# Reading a nanobody interface on a DUF961 protein

The starting design is a 117-residue nanobody (VHH) that rests all three of its CDR loops against the strands and adjoining loops of its target, a DUF961 domain-containing protein from Bacillota. The structures and binding outcomes described here all come from computation, not measurement.

Target sequence: MKITDLIIDPKSLGSKLWLVEVSPAYEYQNNRRTDTVLGYRYTVALPEKCLEKVNVRIDGEKRMDTPDGYAEVRFDGLEVFIYWSQGQPQVGARAAGVHLVNPKA

Starting design: QLQLVESGGGLVQAGGSMRLSCAASGSISNYVFGWHRQAPGKQRELVAAIAGGGTHYDDSVKGRFTISRDNTKNTVYLQMNSLKVEDTAVYYCARVVAYGGDLYYYWGQGTQVTVSS

Co-folded model of the target and the binder:
Amino acid sequence: MKITDLIIDPKSLGSKLWLVEVSPAYEYQNNRRTDTVLGYRYTVALPEKCLEKVNVRIDGEKRMDTPDGYAEVRFDGLEVFIYWSQGQPQVGARAAGVHLVNPKA
Amino acid sequence: QLQLVESGGGLVQAGGSMRLSCAASGSISNYVFGWHRQAPGKQRELVAAIAGGGTHYDDSVKGRFTISRDNTKNTVYLQMNSLKVEDTAVYYCARVVAYGGDLYYYWGQGTQVTVSS
Repeated sequence: MKITDLIIDPKSLGSKLWLVEVSPAYEYQNNRRTDTVLGYRYTVALPEKCLEKVNVRIDGEKRMDTPDGYAEVRFDGLEVFIYWSQGQPQVGARAAGVHLVNPKA
Repeated sequence: QLQLVESGGGLVQAGGSMRLSCAASGSISNYVFGWHRQAPGKQRELVAAIAGGGTHYDDSVKGRFTISRDNTKNTVYLQMNSLKVEDTAVYYCARVVAYGGDLYYYWGQGTQVTVSS
């Protein structure tokens, strides 16, 4: 069993998800980025995990813009997984949707 | 360039109170800040975080510490009550910035808090 076969309970990210950036997720062919945008990456700081990040991928149209500072969010259908990058295991995530939990001041 | 300057640390007896300040050279409105601490021989750990109206506290300080901010003074505070000897550490303020799908931390230089029994 490879470590990347594991399914991680999304509750492991904690109960507070602080979105800090939205950026395009591009298609790659032969390890090169194309100009095709497949979806968007939602960069979340995790206060219950020492403010470490997780990037949540949502395919399709942009669901919201990069917030001014932060936005507290929740995701529909959140799935958390492990992938390798540069010889190191990394935490990845994907979802079907994203919603504001608490509008910022 | 953003600068963060911590102040307010010092010596206090157990059971006492102290307020730390983190003065920023620019606006702090709605950004993510953390107070971290590093005790002798230990790794730096998150104590409290603030982002807009949202807050988070480590279990070890919950109910004793309060993080807050004053946007007109560009200052983030950590009010520490019922201090214990175990709270002795250098306390650091940090601002979290996102770029390119990664998070970066801008740290202050820290302020020493010493709790005597």

Residues are numbered sequentially along each chain, not by an antibody scheme.

Binder V32 in CDR1 and A49 in CDR2 sit against a hydrophobic patch formed by target W18 and L51. Beside them, binder A51 meets target W18 and Y70, and framework residue L46 meets target C50 and L51. Binder N30, T55 and H56 hydrogen-bond to the target's loops. CDR3 lies over the strands, where the backbone of its G100 and G101 makes hydrogen bonds and its D102 pairs with target K53.

Each variant makes one change to the incumbent, the best design so far, and is judged against it.

## CDR2 and neighbouring CDR1

What happens when A49→W puts a tryptophan in CDR2?

Prediction: The variant is a far poorer predicted binder. A49 nestles against target W18 and L51, whereas with tryptophan the nanobody cannot be placed reliably. An indole suits hydrophobic neighbours, but it probably cannot fit where a methyl group sits.

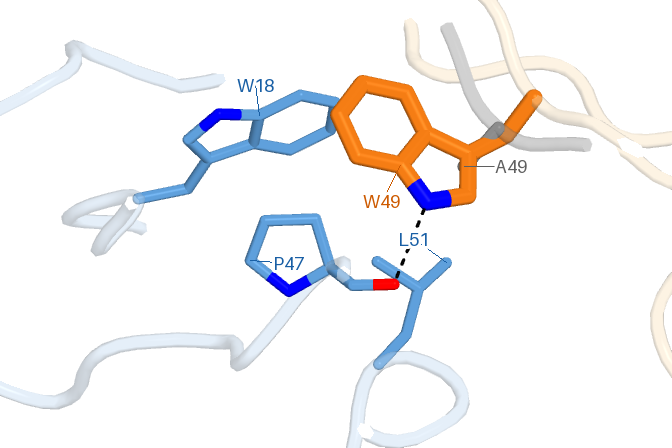
A49→W with target W18, P47 and L51; in the close-ups, the old side chain is gray, the new one orange and target residues blue. Dashes in these pictures mark polar contacts in a single prediction; the description keeps to bonds found in a majority of the models.

How does G53→D, an added negative charge in CDR2, fare?

Prediction: It is predicted to strengthen binding, and this variant becomes the incumbent. Glycine and aspartate both only graze target Y70, so the contacts do not explain the gain.

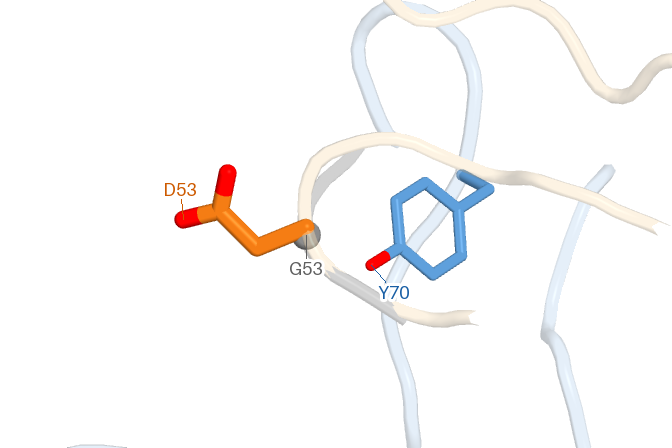
G53→D with target Y70.

In CDR1, what does V32→F do?

Prediction: It is predicted to weaken binding greatly. Valine lies against target W18 and L51, and phenylalanine leaves the binding mode uncertain. As at binder position 49, the patch seems to lack room for an aromatic ring.

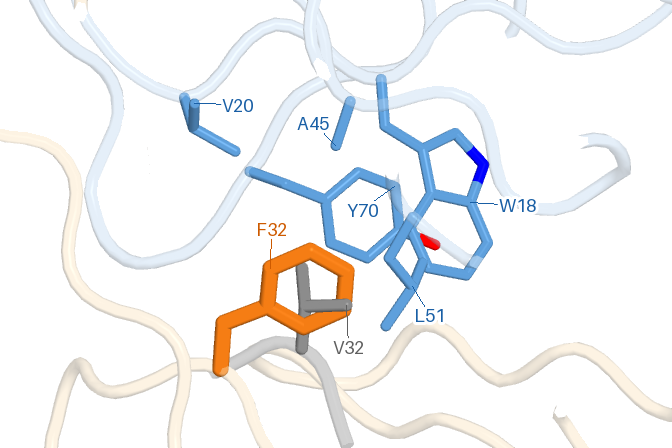
V32→F with target W18, V20, A45, L51 and Y70.

## Small residues in CDR3 and CDR2

What follows from G101→H in the middle of CDR3?

Prediction: A much poorer predicted binder results. The backbone of G101 hydrogen-bonds to target E21, K53 and N55, but the histidine variant has no dependable placement. Where the backbone comes this close, a ring may push the loop away.

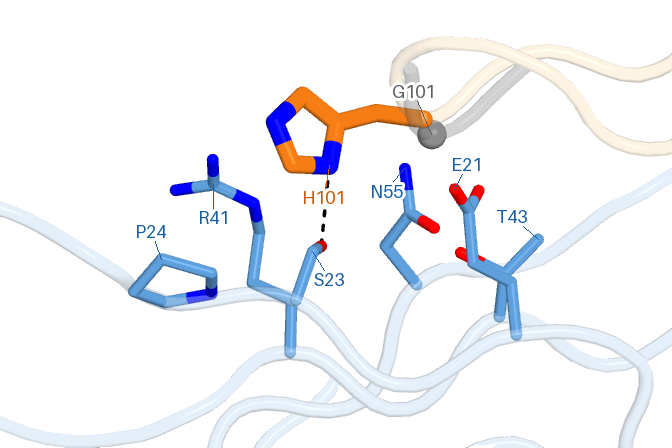
G101→H with target E21, S23, P24, R41, T43 and N55.

And what about G101→S, a smaller side chain at the same position?

Prediction: Serine, too, is predicted to weaken binding sharply. Again no trustworthy complex emerges to replace the glycine's hydrogen-bond network. Since even serine fares badly, the loop probably needs either no side chain here or backbone angles that only glycine adopts easily.

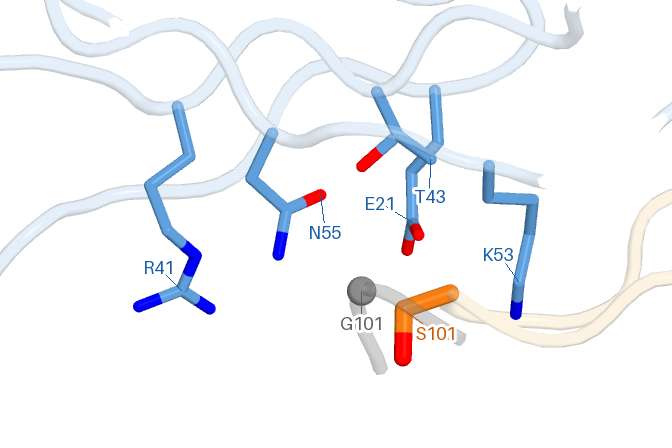
G101→S with target E21, R41, T43, K53 and N55.

Back in CDR2, how does A51→Y compare with the incumbent?

Prediction: It makes a far poorer predicted binder. A51 tucks against target W18 and Y70, and its backbone hydrogen-bonds to the latter. With tyrosine, the modelled arrangement is doubtful, which suggests that the new ring crowds the target's rings instead of stacking on them.

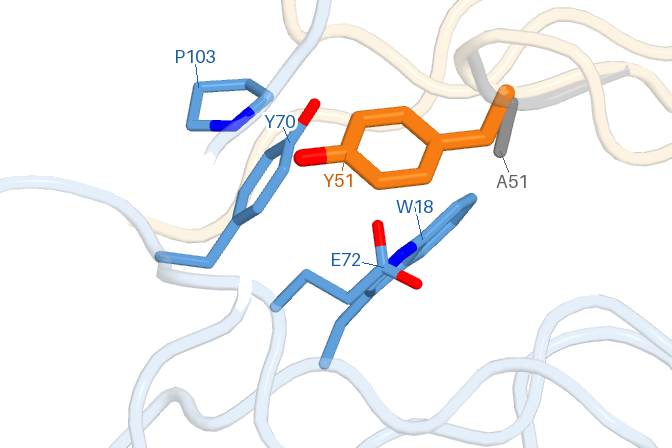
A51→Y, with the old binder laid onto the new pose and target W18, Y70, E72 and P103 drawn.

What does G54→D bring to the same loop?

Prediction: This is a far better predicted binder, and it becomes the incumbent, carrying both D53 and D54. Glycine offers only a backbone hydrogen bond to target Y70. Aspartate rests against target K16, W18 and Y70, forms a salt bridge with K16 and hydrogen-bonds to W18, whose indole NH is a natural partner for a carboxylate. These additions apparently outweigh the like charge of nearby target E72.

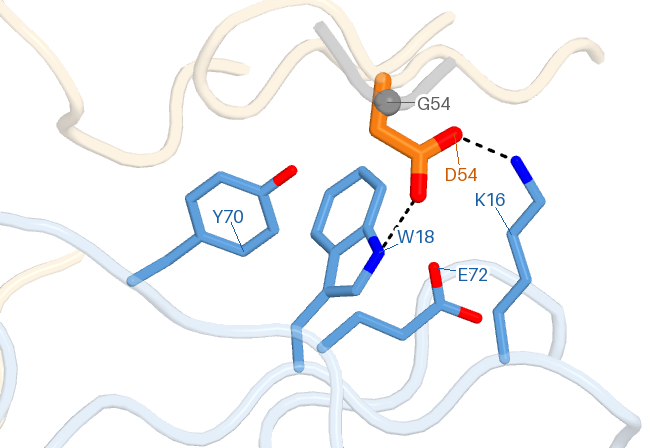
G54→D with target K16, W18, Y70 and E72.

## The middle of CDR3

What is the effect of Y99→R, which adds a positive charge?

Prediction: Predicted binding is about the same, and the incumbent stays. Arginine could in principle pair with target E21, but like tyrosine it only brushes that residue. A nearby opposite charge does not guarantee a salt bridge.

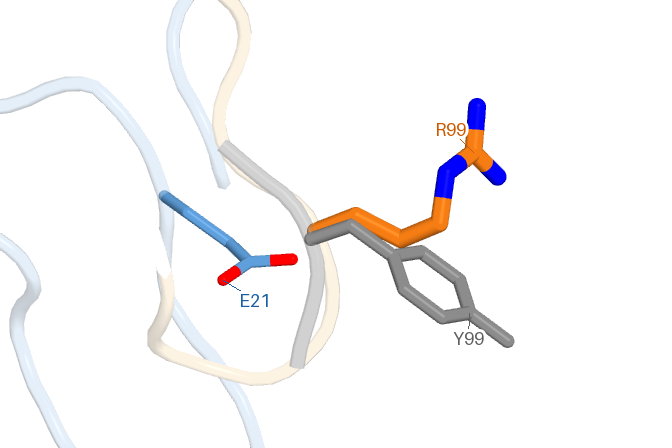
Y99→R with target E21.

How does the design respond when D102→Y trades a charge for a ring?

Prediction: The variant is a comparable predicted binder and is not kept. The salt bridge to target K53 disappears, tyrosine finds no lasting contact, and binder G101 loses its backbone hydrogen bond to that lysine. The bridge may be worth little, as is common when water competes for the charges.

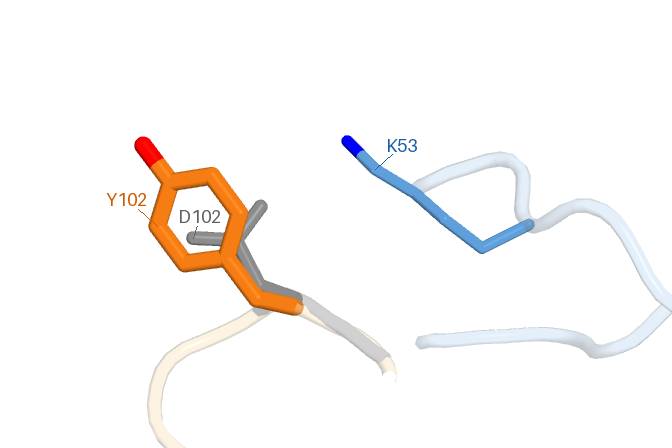
D102→Y with target K53.

What comes of A98→V, a modest increase in size?

Prediction: The change is predicted to weaken binding by a wide margin. Valine touches target V20 and E21 just as alanine does, but binder G100 loses its backbone hydrogen bond to E21. Branching so near the backbone may nudge the loop out of position.

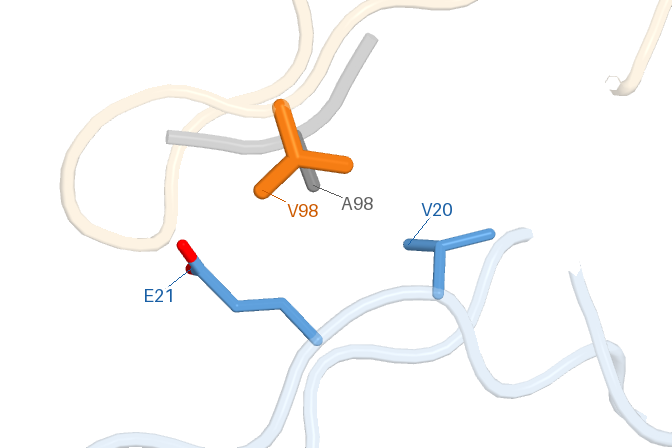
A98→V with target V20 and E21.

Where does G100→F leave the design?

Prediction: Predicted binding hardly moves, so glycine stays. Both residues hydrogen-bond through their backbone to target E21 and R41. Binder L103 gains contact with target T43, and binder Y105 with target L51, without net benefit. Unlike its neighbour G101, this glycine can apparently give way to a large side chain.

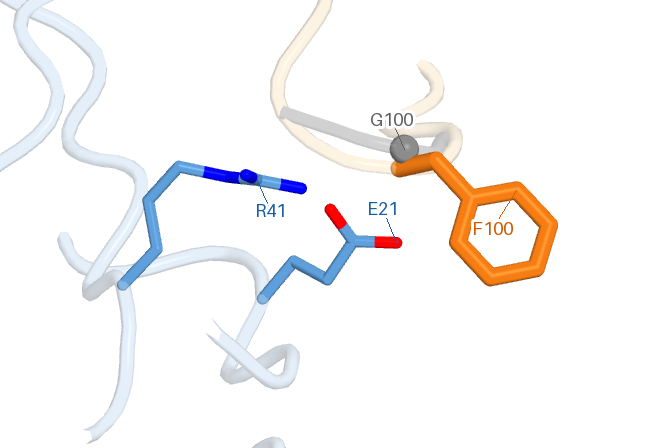
G100→F with target E21 and R41.

What if Y99→S shrinks the adjacent side chain?

Prediction: The result is a similar predicted binder, and the incumbent stands. Serine, like tyrosine, makes only glancing contact with target E21, so the ring seems to contribute little.

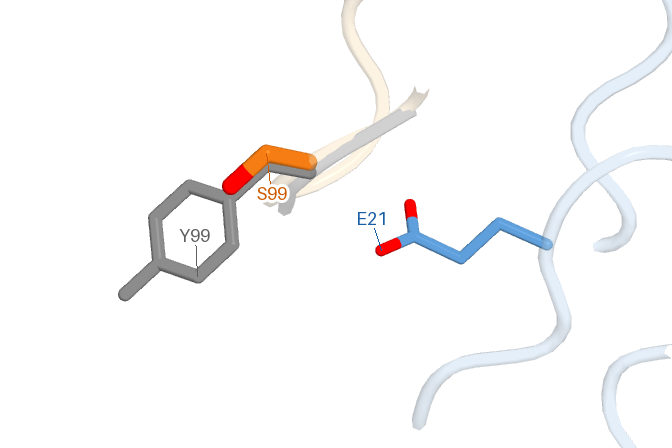
Y99→S with target E21.

## Across CDR2 and the length of CDR3

In CDR2, how does the aliphatic change A51→I turn out?

Prediction: It is predicted to weaken binding severely. Alanine's fit against target W18 and Y70 gives way to a complex too uncertain to interpret. Isoleucine and tyrosine differ in chemistry but are both larger than alanine, so lack of space is the likely cause.

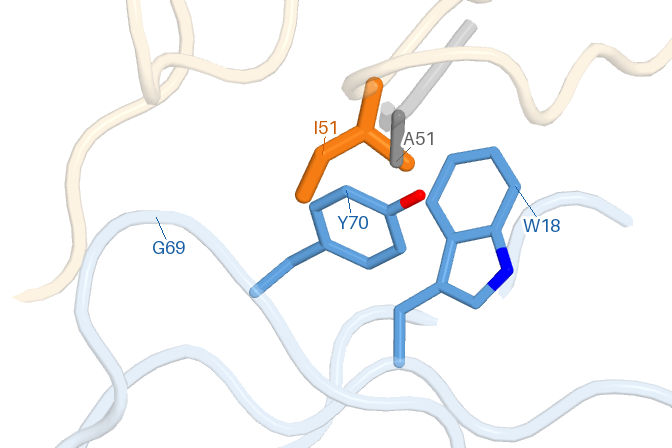
A51→I with target W18, G69 and Y70.

What does D102→L do in CDR3?

Prediction: Predicted binding is essentially unchanged, and aspartate is retained. Leucine only skims target K53, so the salt bridge goes, along with the hydrogen bond from binder G101 to that lysine. This agrees with the tyrosine variant: the charge appears dispensable.

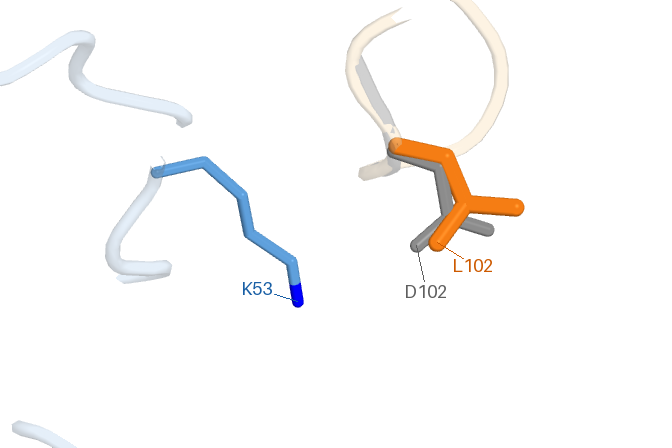
D102→L with target K53.

What happens when Y105→F removes a hydroxyl group from CDR3?

Prediction: The variant is a better predicted binder and takes over as incumbent, adding F105 to D53 and D54. Tyrosine hydrogen-bonds to the backbone of target L51, while phenylalanine makes nonpolar contact with that residue. A plain ring may suit this spot better because a hydroxyl must shed water to make its bond.

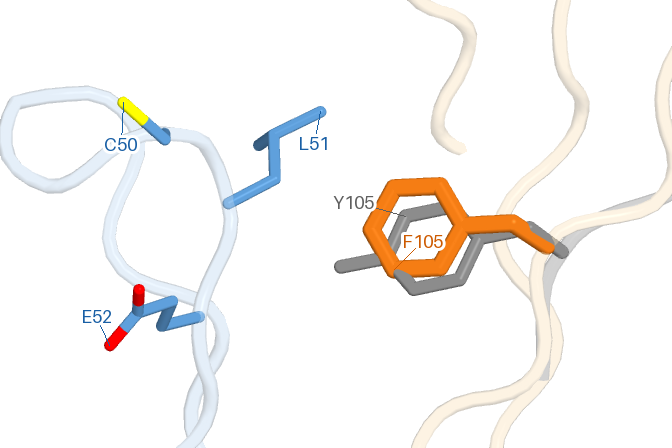
Y105→F with target C50, L51 and E52.

Earlier in CDR3, how does V97→T, a polar residue of similar shape, compare?

Prediction: It leaves predicted binding about level and is not carried forward. Neither valine nor threonine keeps any consistent contact with the target, which fits the neutral outcome.

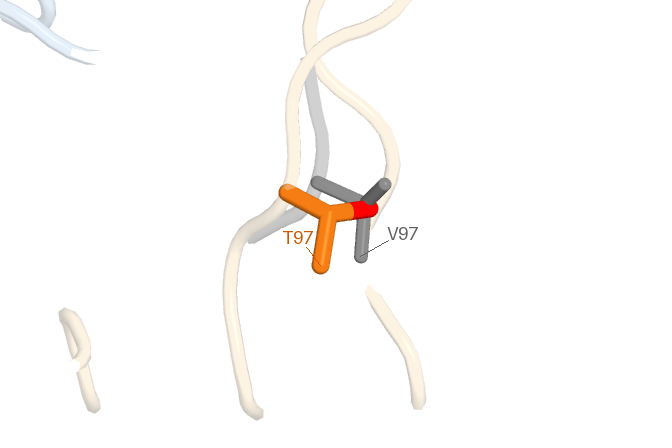
V97→T, with no target residue close enough to be drawn.

What does Y99→R do now that the incumbent carries F105?

Prediction: Once more it gives a comparable predicted binder, and tyrosine stays. Either side chain scarcely reaches target E21, just as in the earlier background.

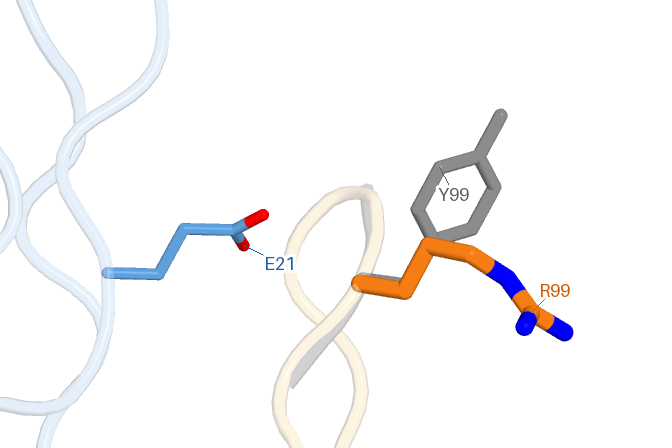
Y99→R in this later variant, with target E21.

How does A98→H play out next door?

Prediction: Histidine is predicted to weaken binding, so alanine remains. It keeps the contacts with target V20 and E21 and adds a hydrogen bond to the backbone of V20. Binder V96 also gains contact with target L51, and binder L103 with target T43. These gains do not explain the decline, but together with the valine result it suggests that the loop sits best with a small residue here.

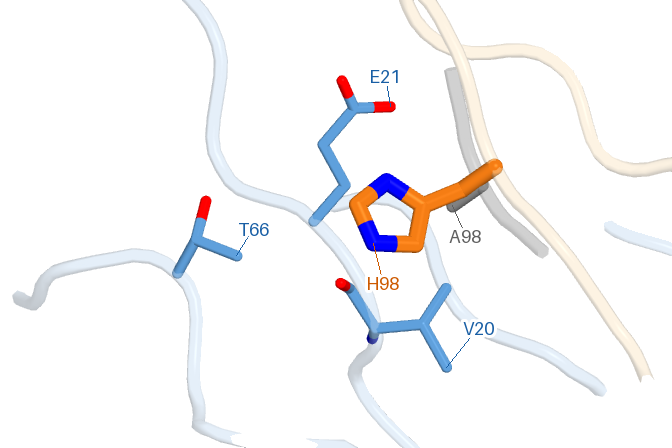
A98→H with target V20, E21 and T66.

In CDR2, what follows when D54→S swaps a carboxylate for a hydroxyl?

Prediction: The two designs are about equal as predicted binders, and D54 is kept. Serine gives up the salt bridge with target K16 but still hydrogen-bonds to target W18 and lies against W18 and Y70. It also replaces the like-charge encounter with target E72 by a hydrogen bond, while binder G101 loses its bond to target K53. The charge effects may offset each other, or the shared interaction with W18 may be what matters most.

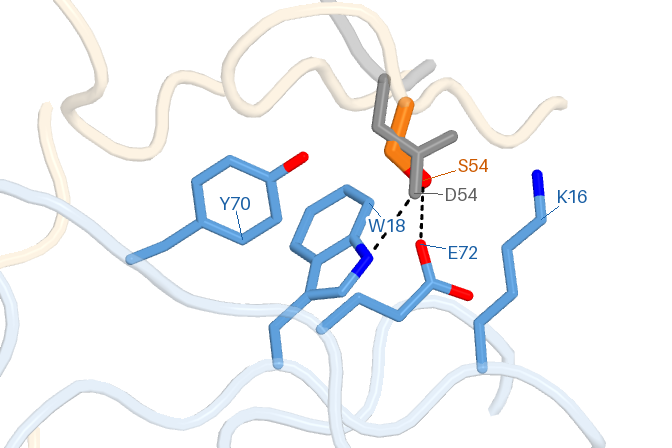
D54→S with target K16, W18, Y70 and E72.

## The whole interface

The best design overall combines G53→D, G54→D and Y105→F. It is a far better predicted binder than the starting design, and its interface is modelled with confidence.

Final design: QLQLVESGGGLVQAGGSMRLSCAASGSISNYVFGWHRQAPGKQRELVAAIAGDDTHYDDSVKGRFTISRDNTKNTVYLQMNSLKVEDTAVYYCARVVAYGGDLYFYWGQGTQVTVSS

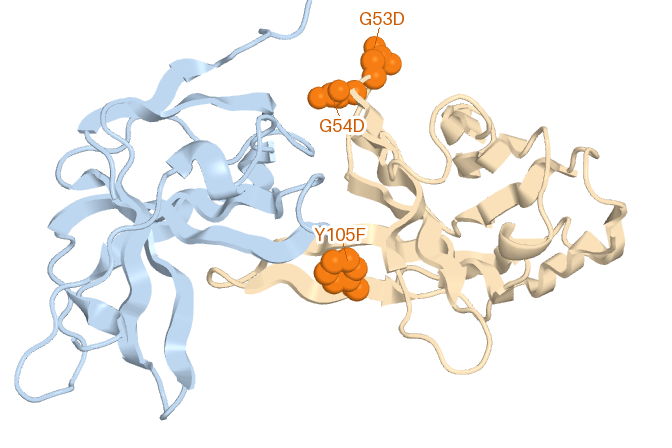
The final complex, with the target pale blue, the binder pale orange and the side chains that differ from the start as orange spheres.

Against target W18, L51 and Y70, the predictions favor compact hydrophobic side chains: binder V32, A49 and A51. At binder position 54 they favor a small polar residue that can hydrogen-bond to target W18, with aspartate and serine doing about equally well. Phenylalanine is preferred to tyrosine at binder position 105, beside target L51, and aspartate to glycine at binder position 53, for reasons the contacts do not reveal.

Along target V20, E21, K53 and N55, the predictions favor a CDR3 that brings its backbone close, with alanine at 98 and glycine at 101. Binder positions 97, 99, 100 and 102 tolerate the changes tried but gain nothing from them. What to avoid is added bulk at binder positions 32, 49, 51, 98 and 101, where every larger residue tried is predicted to weaken binding.